Researcher: The target is the head-tail adaptor from Roseibium alexandrii, possibly one domain of it.

Target sequence: MLDVSLAVGALAKTVVLKTRDAGEYDQNGNWIAGAETSQNIQATVQPMRGRQLEDLPEGIRTEAKWLIWSRWDLAVDDHIETGGETYRVMYVWPREEGGFTRGVLGLTS

Starting minibinder: GPAAADEEEEEEILAMVMLMLADYLMAEGIGAEEAEAYIAGMSREEKIAVLKKMKKKLKKQLKQATDPKERKRLKRQLKYIEEFLADLQ

Co-folded model of the target and the binder:
Amino acid sequence: MLDVSLAVGALAKTVVLKTRDAGEYDQNGNWIAGAETSQNIQATVQPMRGRQLEDLPEGIRTEAKWLIWSRWDLAVDDHIETGGETYRVMYVWPREEGGFTRGVLGLTS
Amino acid sequence: GPAAADEEEEEEILAMVMLMLADYLMAEGIGAEEAEAYIAGMSREEKIAVLKKMKKKLKKQLKQATDPKERKRLKRQLKYIEEFLADLQ
Repeated sequence: MLDVSLAVGALAKTVVLKTRDAGEYDQNGNWIAGAETSQNIQATVQPMRGRQLEDLPEGIRTEAKWLIWSRWDLAVDDHIETGGETYRVMYVWPREEGGFTRGVLGLTS
Repeated sequence: GPAAADEEEEEEILAMVMLMLADYLMAEGIGAEEAEAYIAGMSREEKIAVLKKMKKKLKKQLKQATDPKERKRLKRQLKYIEEFLADLQ
């Protein structure tokens, strides 16, 4: 049975998705970072609970803060800007069956 | 444990239904930031009414869809709406 109080807290909202194209080496062997693009997407963002943290790879548990769901493809190391803060996508469970992607956001340094 | 799995499924259903509801409202002409506020202000009865319209739309789309991947997506979306409605009613 769904908790009605959670319904109020899990509203879809607009966030900014920042992605970066692949980088390349120039003719002198210097690394050139790929271009960054930004787009507005709809997402739901919820705080992670302690039990959910136990399911994550060990290296990201202490930095993990939010669960995010969206129709847009998300990739590890994409950035999400919401609520005046920028977060990094640290983990992704692509959920093709519903057409939605589930991911984990954490703080950037 | 089983309680953690139930909460994860409930969160997924809630997240997916809210995204579908926002998408439905934007297709009706409501702006993205207005959709968030509109949903927050909707009564339980208003949510039920809109979700029933969305369910009817999804059923029509499922009848017309021939691609197996699209059919699977529509069935899952329909399942989520039905479960959410059962909780609201």

Modeller: All structures and binding effects here are computed, and none has been measured.

Researcher: What does phenylalanine do in place of the binder's Leu19, which lies against target Gln42, Ala43, Thr44, Trp69, Ser70 and Phe100?

Modeller: The calculation disfavors it and finds no reliable binding arrangement. A rigid ring may be too bulky among so many neighbours.

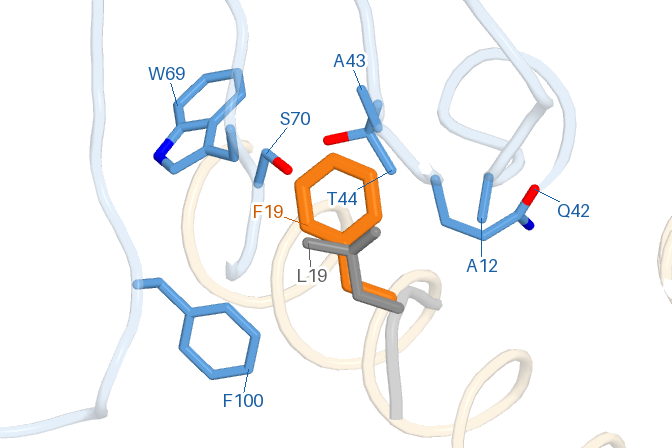
Phenylalanine in place of Leu19, overlaid on the baseline pose near Thr44, Trp69 and Phe100, with the old side chain gray, the new one orange and target residues blue. Throughout, dashed lines are the polar contacts of just the one model drawn; the text goes by what most predictions agree on, which may be fewer bonds.

Researcher: And leucine in place of binder Met18, which touches target Leu11?

Modeller: That design scores below the baseline, and its placement is uncertain. Both residues are hydrophobic, so methionine's reach or flexibility may matter.

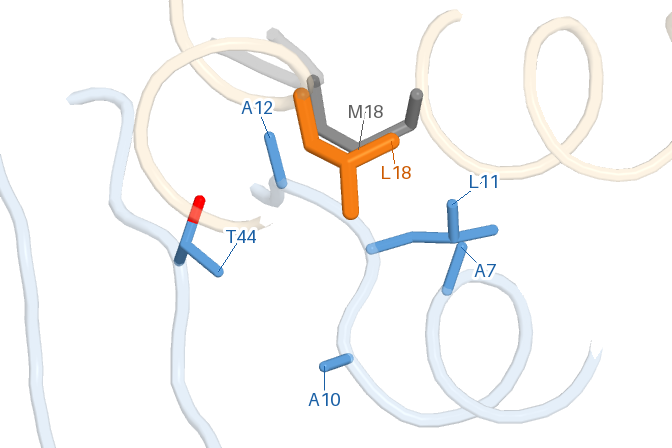
Leucine in place of Met18, near target Ala10, Leu11 and Ala12.

Researcher: In the binder's fourth helix, Gln77 hydrogen-bonds to the backbone of target Gly98. What about phenylalanine there?

Modeller: It is predicted to be deleterious. No dependable complex emerges, perhaps because phenylalanine's side chain cannot make that bond.

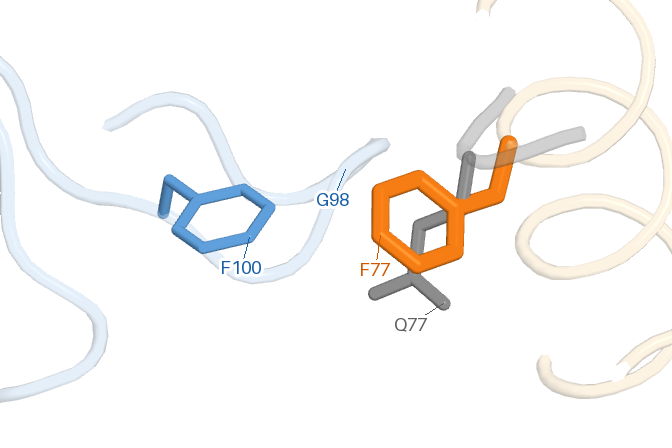
Phenylalanine in place of Gln77, overlaid on the baseline pose beside target Gly98 and Phe100.

Researcher: Suppose glutamine stands in place of binder Leu19, against target Trp69 and Phe100.

Modeller: By the model, it is less likely to bind, and has no clear position. A polar amide probably suits those aromatic neighbours poorly.

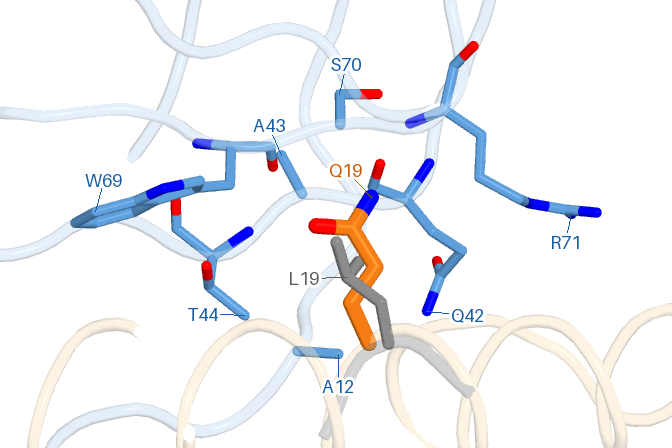
Glutamine in place of Leu19, overlaid on the baseline pose near target Thr44, Trp69 and Ser70.

Researcher: How about tyrosine in place of that same leucine?

Modeller: This too is disfavored by the calculation, with no trustworthy arrangement. As with phenylalanine, crowding is a plausible cause.

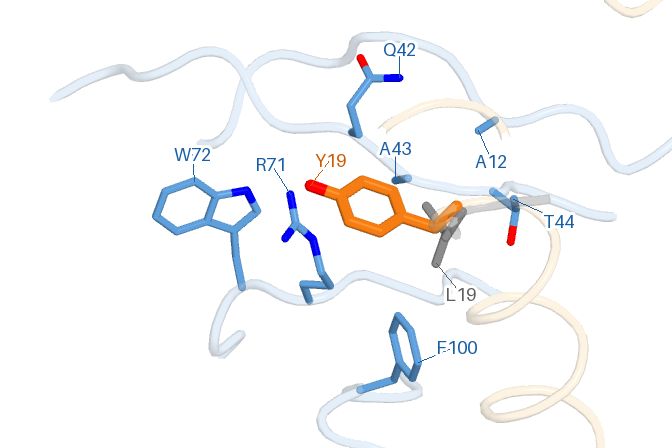
Tyrosine in place of Leu19, overlaid on the baseline pose near target Gln42, Arg71 and Phe100.

Researcher: Binder Met16 rests on target Phe100. What happens with phenylalanine in place of Met16?

Modeller: The substitution is predicted to be damaging. The docking is uncertain, so I can only suggest that a second ring fits awkwardly here.

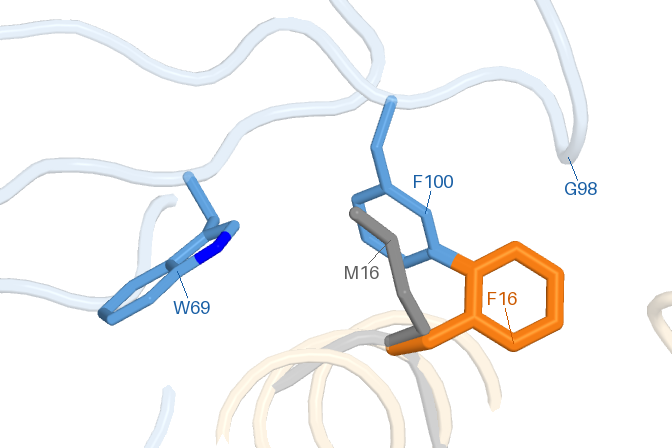
Phenylalanine in place of Met16, near target Trp69, Gly98 and Phe100.

Researcher: What about alanine in place of binder Leu19, amid the target's strands?

Modeller: It scores below the baseline, which is still the starting design. No convincing complex forms in the model, and a methyl group probably leaves too much space unfilled.

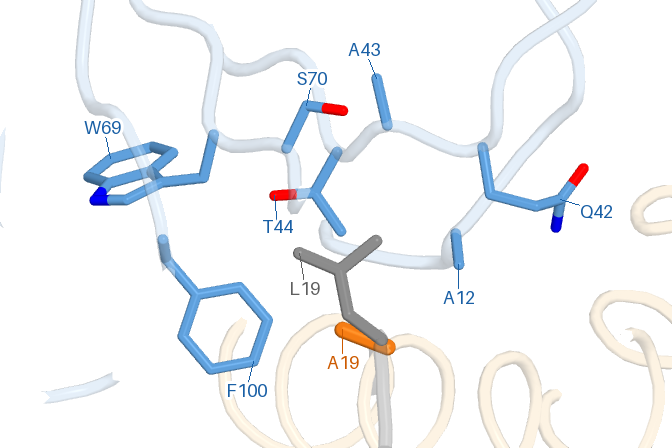
Alanine in place of Leu19, overlaid on the baseline pose near target Thr44, Trp69 and Phe100.

Researcher: Binder Glu11 hydrogen-bonds to target Gln52. How does glutamine fare in its place?

Modeller: It is favored by the calculation and becomes the baseline. Gln11 keeps the bond and also lies against target Gln46 and Trp69, where a neutral amide may be easier to bury than a charge. Binder Ala15 gains a backbone hydrogen bond to target Thr44, although binder Asp87 loses its bond to target Leu2.

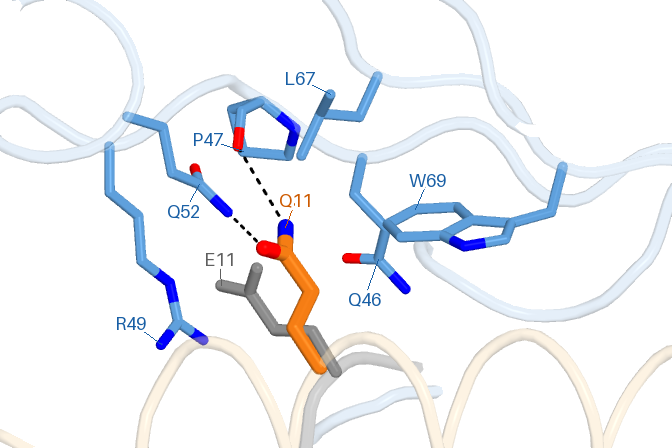
Glutamine in place of Glu11, near target Gln46, Gln52 and Trp69.

Researcher: Take valine in place of binder Leu14, with aspartate in place of Glu33. In this baseline, those residues only graze target Gln46 and Thr14, respectively.

Modeller: The pair is predicted to be neutral and is not kept. Val14 meets target Leu6 and Ala10, while Asp33 stays marginal. Binder Glu10 and Asp87 stop resting on target Leu2, so gains and losses may cancel.

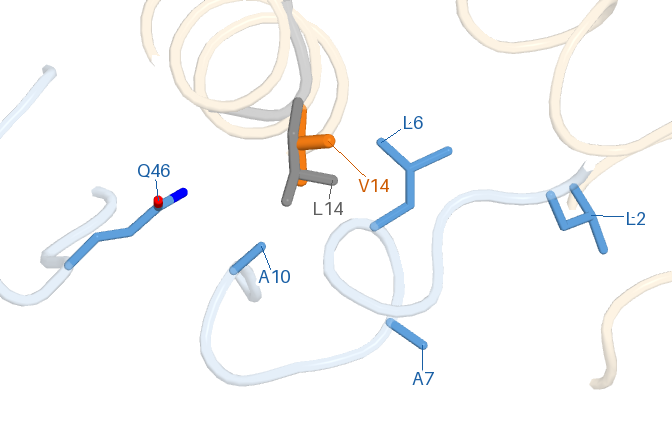
Valine in place of Leu14, near target Leu6, Ala10 and Gln46.

Researcher: Binder Met16 now touches target Glu96 and Phe100. What about isoleucine in its place?

Modeller: That design scores far above the baseline and replaces it. Ile16 keeps Phe100 and trades Glu96 for Trp69. Binder Glu12 also gains a hydrogen bond to Trp69 and no longer sits near the like-charged Glu96. A compact, branched hydrophobe seems to fit these rings better than methionine or phenylalanine.

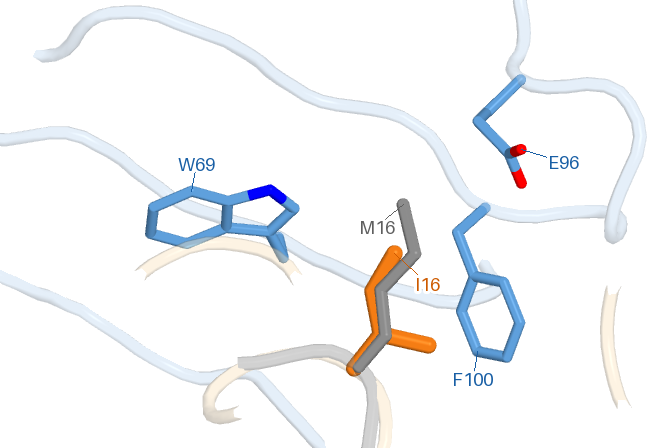
Isoleucine in place of Met16, near target Trp69, Glu96 and Phe100.

Researcher: Consider isoleucine in place of binder Leu19, plus glutamate in place of Asp23. The leucine touches target Gln42, Ala43, Trp69, Ser70 and Phe100, and the aspartate forms a salt bridge with target Arg71.

Modeller: Together they are predicted to be advantageous, and both enter the baseline. Ile19 contacts Ala43, Thr44, Trp69 and Phe100, preserving leucine's size and hydrophobicity. The longer Glu23 keeps the salt bridge and also lies against Arg71. Either substitution could account for the gain.

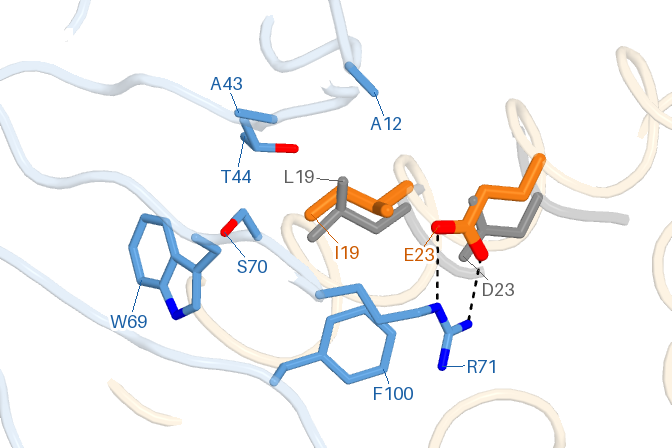
Isoleucine in place of Leu19 and glutamate in place of Asp23, near target Thr44, Trp69, Arg71 and Phe100.

Researcher: And leucine in place of binder Glu10, with glutamate in place of Ala15? Glu10 touches target Met1 and Leu2, hydrogen-bonding to Met1's backbone. Ala15 sits against target Thr44 and Trp69.

Modeller: The calculation strongly disfavors this design and cannot place it reliably. Leucine's side chain cannot hydrogen-bond, and glutamate may force bulk and charge into a tight spot, but their effects cannot be separated.

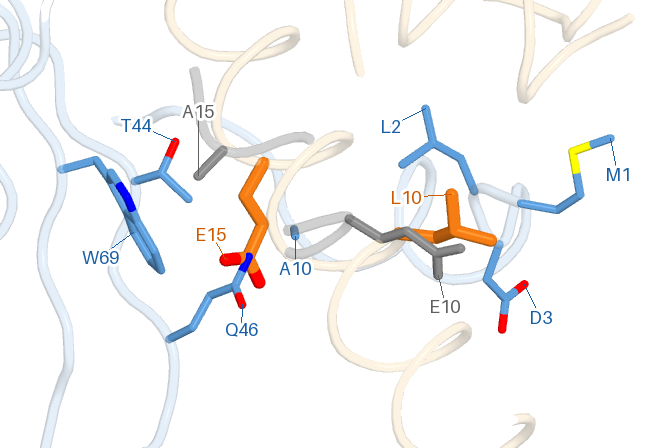
Leucine in place of Glu10 and glutamate in place of Ala15, overlaid on the baseline pose near target Met1, Leu2, Thr44 and Trp69.

Researcher: What about lysine in place of binder Ile19, beside target Trp69 and Phe100, with glutamate in place of Asp87? That aspartate touches target Met1 and again hydrogen-bonds to Leu2's backbone.

Modeller: By the model, this design is far less likely to bind, with no settled arrangement. Burying lysine's charge is a plausible cause, though the longer acid at 87 may contribute.

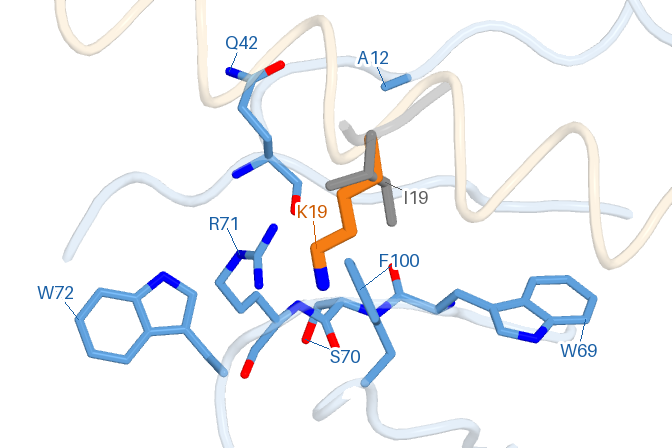
Lysine in place of Ile19, overlaid on the baseline pose near target Trp69, Arg71 and Phe100.

Researcher: Binder Arg73 lies against target Gly98. What does glutamate do in its place?

Modeller: It is predicted to be severely deleterious. The complex is uncertain, but the new negative charge may repel target Glu97 in the same loop.

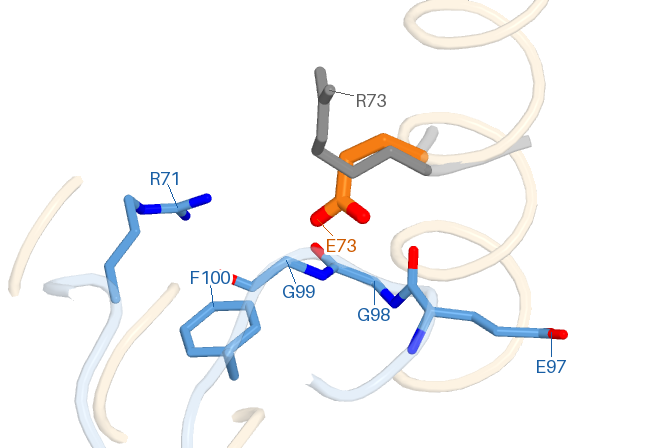
Glutamate in place of Arg73, overlaid on the baseline pose near target Glu97 and Gly98.

Researcher: Binder Arg76 forms a salt bridge with target Glu96 and touches Glu97 and Gly98. What about alanine in its place?

Modeller: It is predicted to be tolerated, with no real gain, so the baseline stands. Ala76 touches only Glu97, and binder Tyr80 loses its hydrogen bond to Glu96. The contacts don't explain why this costs so little.

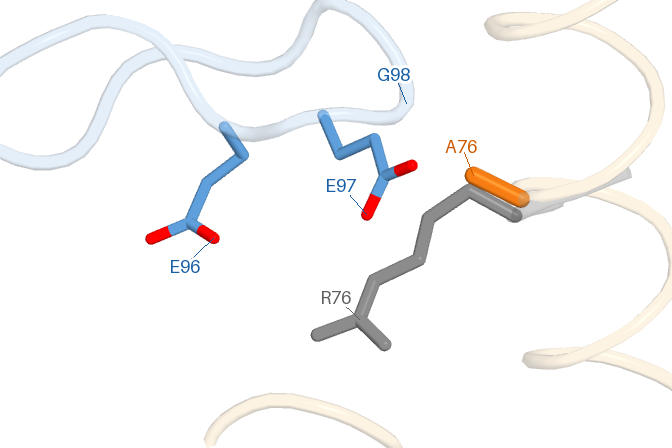
Alanine in place of Arg76, near target Glu96, Glu97 and Gly98.

Researcher: And threonine in place of binder Met26, which rests on target Gln42?

Modeller: It scores below the baseline. Thr26 makes no consistent contact with the target, probably because it is too short.

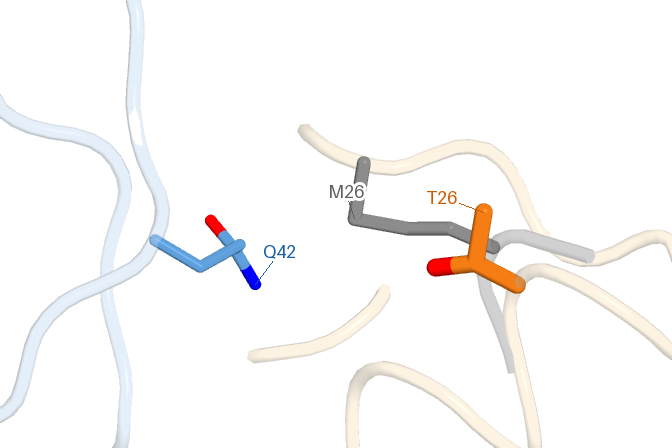
Threonine in place of Met26, near target Gln42.

Researcher: Which design is best overall?

Modeller: The one carrying Gln11, Ile16, Ile19 and Glu23, all in the binder's first helix. It scores far above the start, and its predicted interface is confident.

Final sequence: GPAAADEEEEQEILAIVMIMLAEYLMAEGIGAEEAEAYIAGMSREEKIAVLKKMKKKLKKQLKQATDPKERKRLKRQLKYIEEFLADLQ

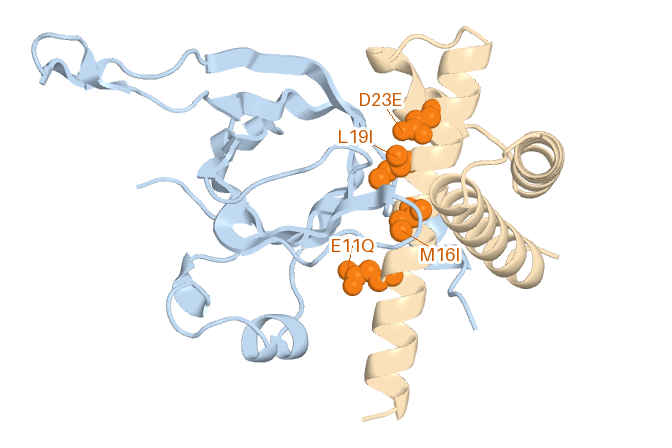
The final complex, with the target pale blue, the binder pale orange and side chains that differ from the start as orange spheres.

Researcher: What does this target want from a binder?

Modeller: The predictions favor a first helix that presents medium-sized aliphatic side chains to target Trp69 and Phe100: isoleucine at binder 16, and isoleucine or leucine at 19. They disfavor phenylalanine at either position, and tyrosine, glutamine, alanine or probably lysine at 19.

Around that core, they favor neutral glutamine at binder 11 for target Gln52 and Trp69, and methionines at 18 and 26 to reach target Leu11 and Gln42. The best design also keeps an acid at 23 facing target Arg71, along with Glu10 and a small Ala15, though none of these is varied alone.

On the binder's fourth helix, the predictions favor keeping Gln77 and Arg73 against target Gly98 and avoiding an acid at 73, while Arg76 appears dispensable.